Reading a Nanobody Interface on Ribosome-Binding Factor A

The target is ribosome-binding factor A from an Elusimicrobiota bacterium, a protein family that helps the small ribosomal subunit mature. The sequence shown may be one domain of it.

Target sequence: MISRRLERVNELLLREIANFVLENQPPDTGLLTFTSVKTTDDLMSARVFYSVLGSDAEKTRAAEALNGMKYDLTRSMRRLESLRRIPVLEFVWDETPERAARINELIQRIHTEEPPPPAPRRRKRPEGQ

The binder is a nanobody, a single antibody domain that grips mainly through three loops, CDR1, CDR2 and CDR3.

Starting design: QVQLVESGGGLVQAGGSLRLSCAASGITSSINIVGWYRQAPGKERELVAGIYIRSGRTYYADSVKGRFTISRDNAKNTVYLQMNSLKPEDTAVYYCAAQVLGGGLYAYWGQGTQVTVSS

The two are predicted to dock like this:
């Protein structure tokens, strides 16, 4: 269960990281987006989840660019008076945008399809009720 | 809190052109990227083109480079996909999707518009 303080820290970091990367992103790195930040309870480290819309080469260059920006990004965030300490950042690929698209497609199919028939051919297991 | 509505689909002969529109409403200031995806029958949904709303930077899948152009009109909160030199393999339902910064598991999706390219 995440505290309200951690939620605010995650939101602040997400906004600051996204703004910095938008202004400093090198060419040929695709379309970078950040999906979430998860900071540890002790505020010592944070996982920054991202996704890239682009070719495989652009995805590779984007990962390299993000890691190359860590020092300058951390320096930029030291100006935030609401954080006494900047967590160590780890950029983590997030497949969630692609998975979310697949999940939404399945939900739409369920709403437009008839209920599935009963599955009489599946092996039945004793149900402890 | 973002709603997307696609329009502009239809039936067109191979070699023809169509322009799709994706109109956004609701809290549109939170939108970071708009993408066009397509899904042909029996296939998985695939990204076709994308655009950063603030900078206008674009992406295109290799299969559509040089034929499709994504653009935006921020005053109208609308993103366009100009599709030229259409081929039968472009036949699909086309969806626009919006990615918001920190949106968790959701991208916002339109309901889709059918594009059919006859040979």
């Amino acid at each position: 269960m995440i505290s309200r303080r951690l939620e605010r820290v995650n939101e602040l970091l997400l906004r600051e990281i996204a703004n910095f990367v938008l202004e400093n992103q090198p060419p040929d790195t695709g379309l970078l987006t950040f999906t979430s930040v998860k900071t540890t309870d002790d505020l010592m480290s944070a996982r920054v989840f991202y996704s890239v819309l682009g070719s495989d080469a652009e995805k590779t260059r984007a990962a390299e660019a993000l890691n190359g920006m860590k020092y300058d990004l951390t320096r930029s965030m030291r100006r935030l008076e609401s954080l006494r300490r900047i967590p160590v950042l780890e950029f983590v690929w997030d497949e969630t945008p692609e998975r979310a698209a697949r999940i939404n497609e399945l939900i739409q199919r369920i709403h437009t399809e008839e209920p599935p028939p009963p599955a009489p051919r599946r092996r039945k297991r004793p149900e402890g009720q | 809190q973002v709603q997307l509505v696609e329009s502009g689909g239809g039936l067109v002969q191979a070699g023809g052109s169509l322009r799709l529109s994706c109109a956004a409403s609701g809290i549109t200031s939170s939108i970071n990227i708009v993408g066009w995806y397509r899904q042909a029958p029996g296939k998985e949904r695939e990204l076709v083109a994308g655009i950063y709303i603030r900078s206008g930077r674009t992406y295109y899948a290799d299969s559509v480079k040089g034929r499709f152009t994504i653009s935006r009109d921020n005053a109208k909160n609308t993103v366009y996909l100009q599709m030229n030199s259409l081929k039968p393999e472009d036949t699909a339902v086309y969806y626009c999707a919006a990615q918001v910064l920190g949106g968790g598991l959701y991208a916002y999706w339109g309901q889709g518009t059918q594009v059919t390219v006859s040979s």

Residues are numbered sequentially along each chain. Nothing here was measured in a laboratory; structures and outcomes alike are computed by a prediction model.

In the starting pose, all three loops meet the target. In CDR1, the binder's Asn32 hydrogen-bonds to target Thr33, and Ile33 packs against target Leu31. In CDR2, Tyr52 reaches target Leu22, Gln25, Leu31 and Leu32, while Arg54 lies on Leu22, Arg57 holds Gln25 and Pro26, and Tyr59 covers Leu31. In CDR3, Leu101 sits against target Ala18 and Phe34, the backbone of Gly102 bonds to the backbone of Phe34, and Leu105 rests on Thr96. The site thus combines greasy helix and strand surface with polar loop edges.

Each trial below makes one substitution in the best design so far, and a substitution is kept only if it improves on that design.

1. What happens when Gly102 in CDR3 gains a small branched side chain, through G102T? The glycine has no side chain, and its backbone hydrogen-bonds to the backbone of target Phe34, on a strand. Result: G102T is a poorer predicted binder than the starting design, so the glycine stays. The model offers no trustworthy placement for Thr102. A likely reason is size: the threonine adds bulk where there was none.

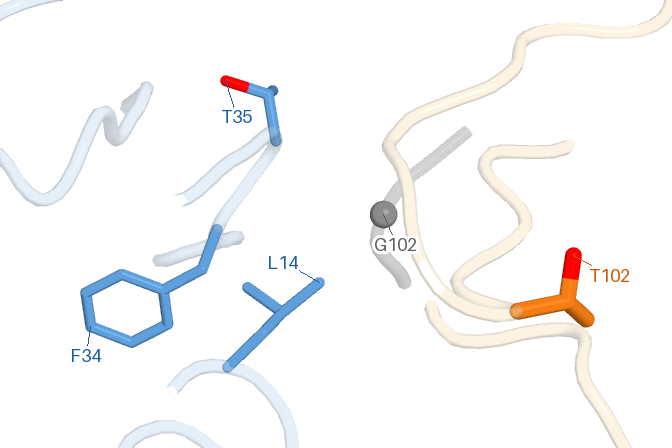
G102T laid onto the earlier pose, near target Leu14, Phe34 and Thr35; the old side chain is gray, the new one orange and the target's residues blue. These views use one predicted model apiece and draw its polar contacts as dashes; the discussion ignores those that don't recur across predictions.

2. Does a longer, more flexible greasy side chain serve as well as Ile33 in CDR1? The substitution is I33M, and the isoleucine packs on target Leu31. Result: predicted binding is about the same, so I33M is not carried forward. The pose shifts and Met33 keeps no steady contact with the target. Elsewhere, the binder's Arg54 gains a salt bridge with target Glu23, Tyr59 reaches Asp28 and Ala107 meets Leu31. These gains may offset the lost packing.

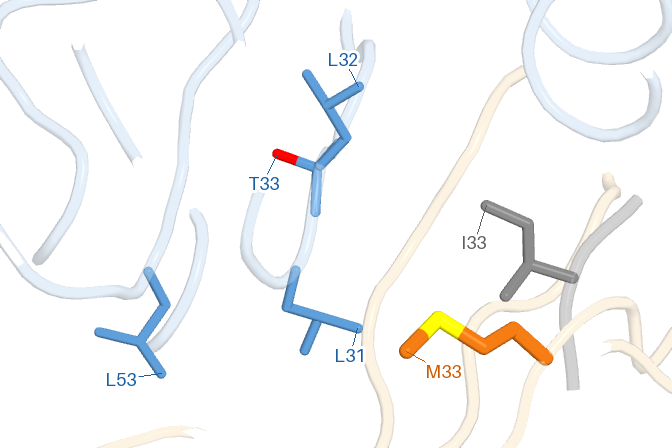
I33M in CDR1, with target Leu31, Leu32, Thr33 and Leu53.

3. How does a larger aromatic ring behave at position 59 in CDR2? Y59W replaces a tyrosine that packs on target Leu31. Result: predicted binding is improved, and Y59W joins the best design so far. Trp59 now covers target Gly30, Leu31, Gly54 and Glu58, and also hydrogen-bonds to Glu58. The pose shifts as well: the binder's Arg57 bonds to Gln25, Gln99 packs on Thr33 and Tyr106 on Leu53. The larger aromatic surface probably helps, though the shift may contribute.

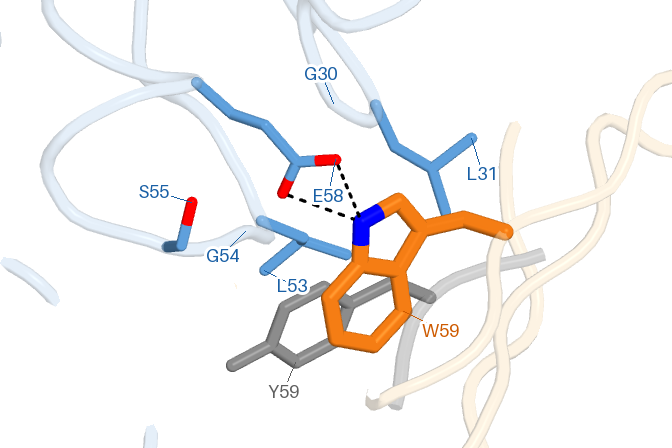
Y59W in CDR2, with target Gly30, Leu31, Leu53, Gly54, Ser55 and Glu58.

4. How much does the design rely on the side chain of Tyr52 in CDR2? Y52A trims it to a single methyl group. The tyrosine packs on target Leu22 and Leu31, and hydrogen-bonds to Gln25 and to the backbone of Leu32. Result: Y52A is a much poorer predicted binder, and Tyr52 is retained. No dependable pose emerges for Ala52. Alanine is too small and nonpolar to replace either the aromatic packing or the side-chain hydrogen bonds, which probably explains the loss.

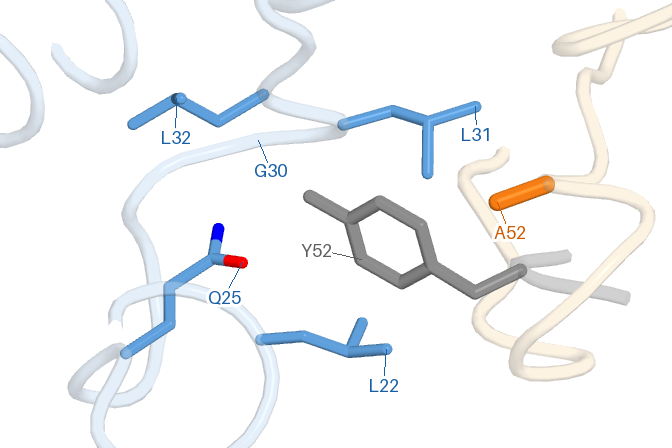
Y52A in CDR2, with target Leu22, Gln25, Gly30, Leu31 and Leu32.

5. Can a shorter, uncharged side chain do the work of Arg57 in CDR2? The substitution is R57Q. The arginine packs on target Gln25, hydrogen-bonds to it, and also bonds to the backbone of Pro26 in the same loop. Result: predicted binding is weaker, so the arginine remains. The pose shifts, and Gln57 makes only slight contact with Leu22 and Gln25. Glutamine can still hydrogen-bond, but its shorter reach may cost it the arginine's hold on this loop.

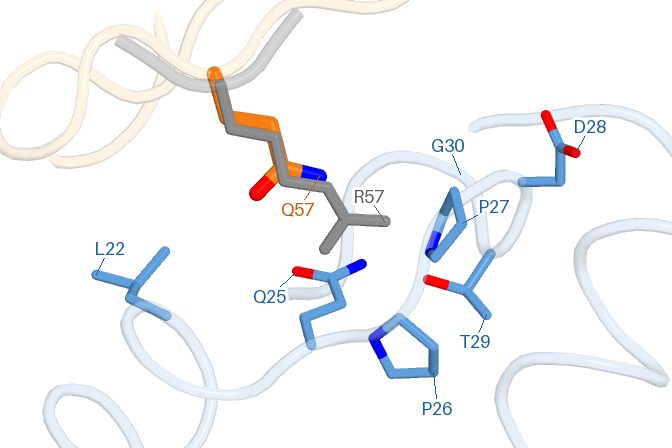
R57Q in CDR2, with target Leu22, Gln25, Pro26, Pro27, Asp28, Thr29 and Gly30.

6. What if the greasy Ile33 in CDR1 becomes small and polar? I33S returns to the position tried in trial 2, where the isoleucine still packs on target Leu31. Result: I33S is a far poorer predicted binder than the best design so far and is dropped. The model finds no reliable placement for Ser33. Serine offers little greasy surface to a leucine, a plausible cause of the loss.

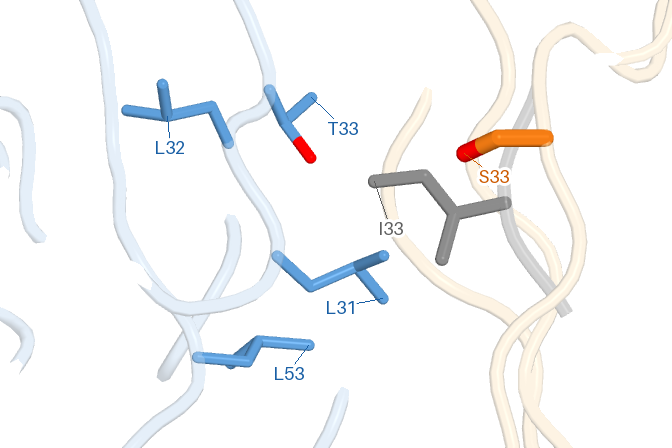
I33S in CDR1, with target Leu31, Leu32, Thr33 and Leu53.

7. Would Gly102 in CDR3 accept a long, negatively charged side chain? G102E changes the glycine whose backbone pairs with the backbone of target Phe34. Result: predicted binding is reduced, and Gly102 is left in place. As with threonine, no convincing pose is found. The two substitutions differ in charge but both add a side chain, so bulk is the simpler shared explanation.

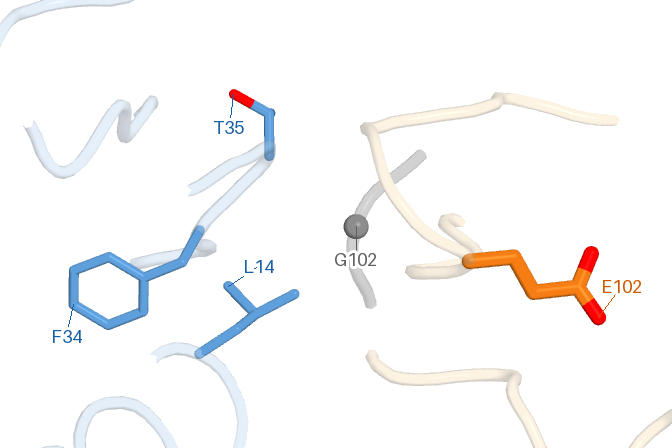
G102E laid onto the earlier design's pose, near target Leu14, Phe34 and Thr35.

8. Is hydrogen bonding enough at position 59 in CDR2, without an aromatic ring? W59N tests this against Trp59, which packs on target Gly30, Leu31, Gly54 and Glu58 and hydrogen-bonds to Glu58. Result: W59N is a poorer predicted binder, and the tryptophan stays. The pose shifts, yet Asn59 keeps the bond to Glu58 and adds one to the backbone of Leu53. It still packs on Gly30 and Leu31, but no longer on Gly54 or Glu58. The smaller packing surface probably outweighs the extra hydrogen bond.

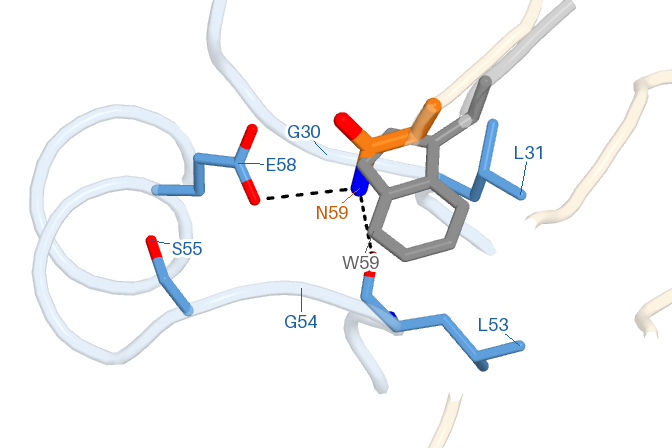
W59N in CDR2, with target Gly30, Leu31, Leu53, Gly54, Ser55 and Glu58.

9. And is greasiness enough at the same position, without the ring? W59V puts a compact, nonpolar side chain in place of Trp59, with its broad packing and its hydrogen bond to target Glu58. Result: predicted binding is again weaker, so W59V is set aside. Val59 has no clearly predicted position. Valine is much smaller than tryptophan and cannot hydrogen-bond through its side chain, so both losses may matter.

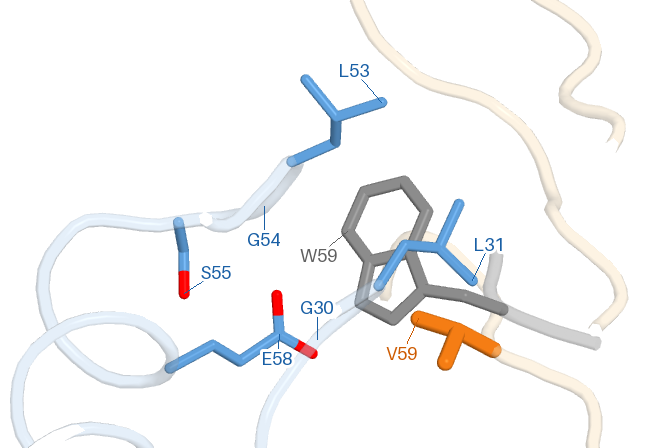
W59V in CDR2, with target Gly30, Leu31, Leu53, Gly54, Ser55 and Glu58.

10. Could a long, positively charged side chain take over from Tyr52 in CDR2? Y52R replaces the tyrosine that packs on target Leu22 and Leu31 and bonds to Gln25 and the backbone of Leu32. Result: Y52R is a poorer predicted binder than the best design so far, which keeps its tyrosine. The binder adopts a different pose, in which Arg52 hydrogen-bonds to the backbone of Leu22 and Gln25. Polar contacts are available to it, but arginine lacks the aromatic ring, which may be why it falls short.

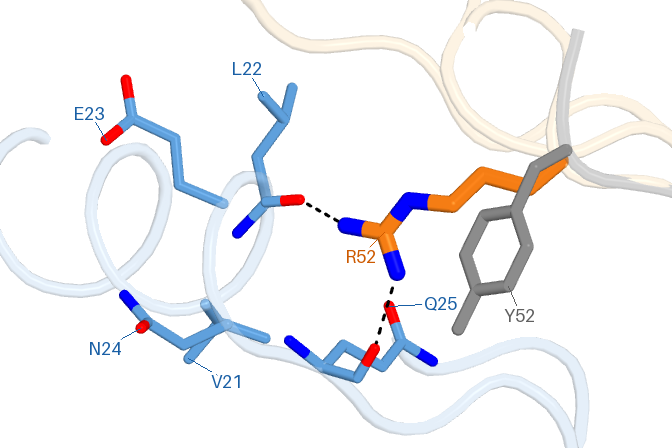
Y52R, with the old binder laid onto the new pose, near target Val21, Leu22, Glu23, Asn24 and Gln25.

11. What does removing a small side chain from the tip of CDR2 do? The substitution is S55G, and Ser55 makes only marginal contact with target Leu22. Result: predicted binding is stronger, and S55G is carried forward with Y59W. Gly55 has no steady contact with the target, the pose shifts, and the binder's Arg57 loses its hydrogen bond to Gln25. The listed contacts therefore don't explain the gain.

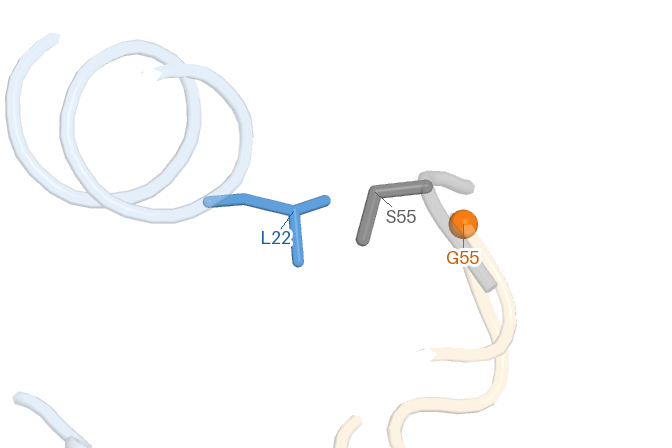
S55G in CDR2, with target Leu22.

12. What follows from giving Gly104 in CDR3 a small polar side chain? Before G104S, the glycine has no steady contact with the target. Result: G104S is a better predicted binder and enters the best design so far. Ser104 itself only grazes target Pro97, on a helix. With a shift in pose, the binder's Ile33 also packs on Thr33 and Tyr52 on Leu32. The benefit may come mostly through these neighbors, since the serine's own contact is so slight.

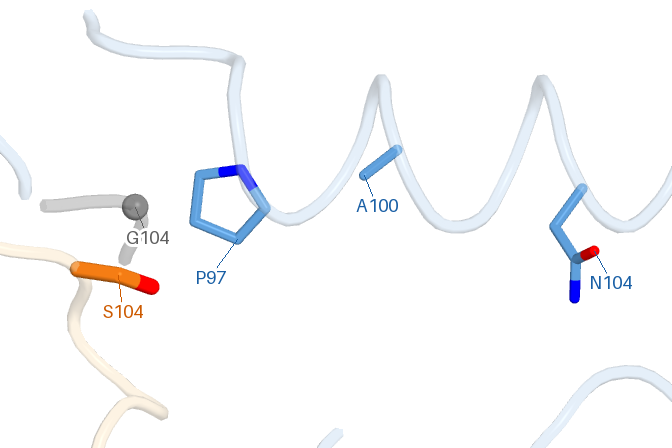
G104S in CDR3, with target Pro97, Ala100 and Asn104.

13. Can Ile33 in CDR1 give way to a negatively charged residue? The substitution is I33E, at a position that now packs on both Leu31 and Thr33 of the target. Result: predicted binding is greatly reduced, and the isoleucine stays. Glu33 is given no credible pose. Placing a charge against greasy Leu31 is probably unfavorable, in line with the poor showing of polar serine here.

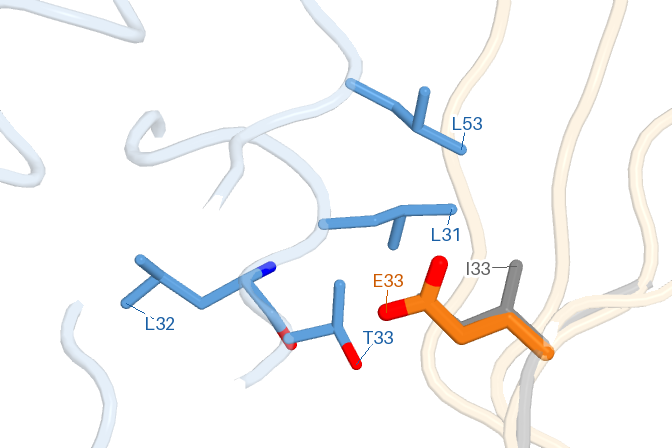
I33E laid onto the earlier design's pose, near target Leu31, Leu32, Thr33 and Leu53.

14. Does a residue that makes no steady contact with the target still matter? I53T, in CDR2, exchanges a greasy side chain for a smaller one with a hydroxyl group. Result: predicted binding is improved, so I53T is kept. Thr53 is also without steady target contact. Nothing in the contacts accounts for the gain; an effect within the binder itself is possible but not shown.

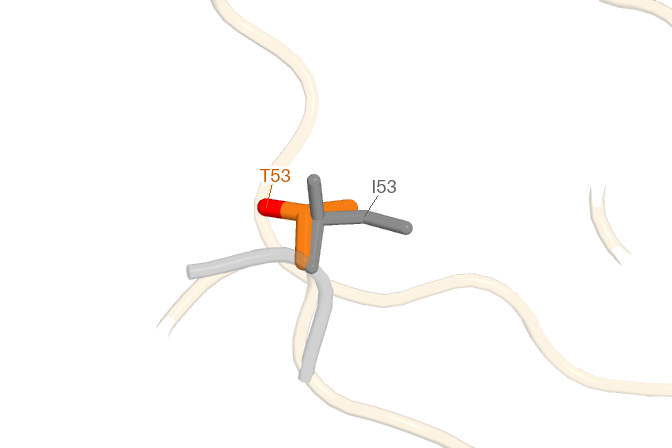
I53T in CDR2, with the old binder laid onto the new pose; no target residue is close enough to be drawn.

15. What if the greasy Leu101 in CDR3 becomes serine? Before L101S, the leucine packs on target Leu14 and Ala18, on a helix, and on Phe34, on a strand. Result: L101S is a far poorer predicted binder, and the leucine is kept. The model gives Ser101 no dependable placement. A small polar side chain is a weak substitute among greasy neighbors, which likely accounts for the drop.

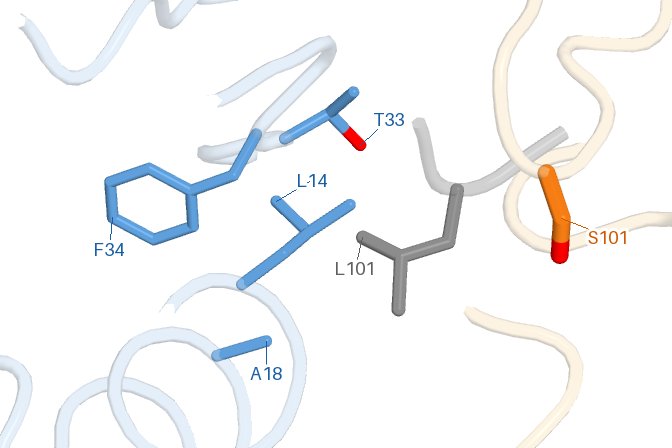
L101S in CDR3, with target Leu14, Ala18, Thr33 and Phe34.

16. Would a bulkier greasy side chain suit position 101 instead? L101F keeps the nonpolar character but adds an aromatic ring, at the same contacts with target Leu14, Ala18 and Phe34. Result: predicted binding is much weaker, so L101F is rejected. Phe101 packs on Leu14, Arg15 and Ala18 but loses Phe34. The backbone bond between the binder's Gly102 and Phe34 also disappears, as does Ile33's contact with Thr33. The larger ring probably doesn't fit here without disturbing its neighbors.

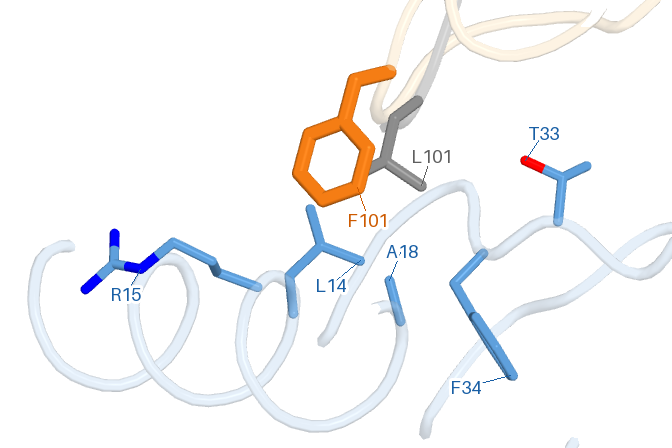
L101F in CDR3, with target Leu14, Arg15, Ala18, Thr33 and Phe34.

The overall best design carries Y59W/S55G/G104S/I53T and is a far better predicted binder than the starting design. Its modelled interface is confident, and the binder's Arg54 now also hydrogen-bonds to target Asn19.

Final design: QVQLVESGGGLVQAGGSLRLSCAASGITSSINIVGWYRQAPGKERELVAGIYTRGGRTWYADSVKGRFTISRDNAKNTVYLQMNSLKPEDTAVYYCAAQVLGGSLYAYWGQGTQVTVSS

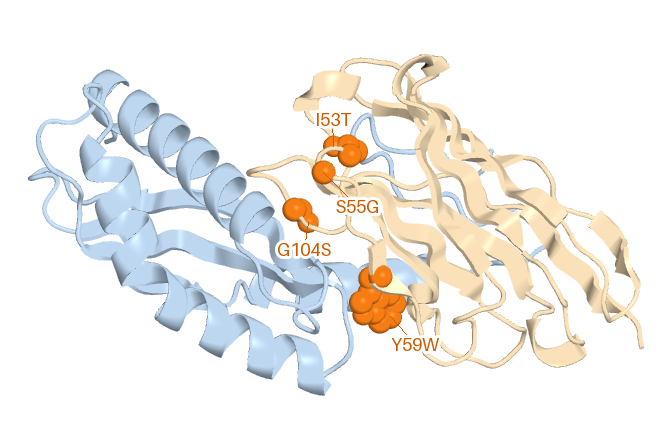
The whole final complex, target pale blue and binder pale orange, with the side chains that differ from the start as orange spheres.

What does this target want from a binder? The predictions favor a greasy core with polar contacts around it. Position 101 calls for leucine, which meets target Leu14, Ala18 and Phe34; serine and phenylalanine both fare much worse. Position 33, facing Leu31 and Thr33, favors a greasy side chain: methionine roughly matches isoleucine, while serine and glutamate cost a great deal.

In CDR2, position 52 favors tyrosine, which combines packing with hydrogen bonds; alanine is much worse and arginine also loses. Position 59 favors tryptophan over tyrosine, asparagine and valine, so neither a hydrogen bond nor greasiness alone is enough. Arginine is preferred to glutamine at position 57, beside the loop at Gln25 and Pro26, though only that one alternative was tried. Gly102 is best left without a side chain, next to the strand at Phe34.

The gains from S55G, G104S and I53T show that positions with little or no direct contact can still matter, but their causes remain uncertain. Things to avoid are charge or small polar groups at position 33, lost aromatic surface at 52 and 59, and added bulk at 101 or 102. All of this is computed guidance, and whether any of these designs really binds is unknown.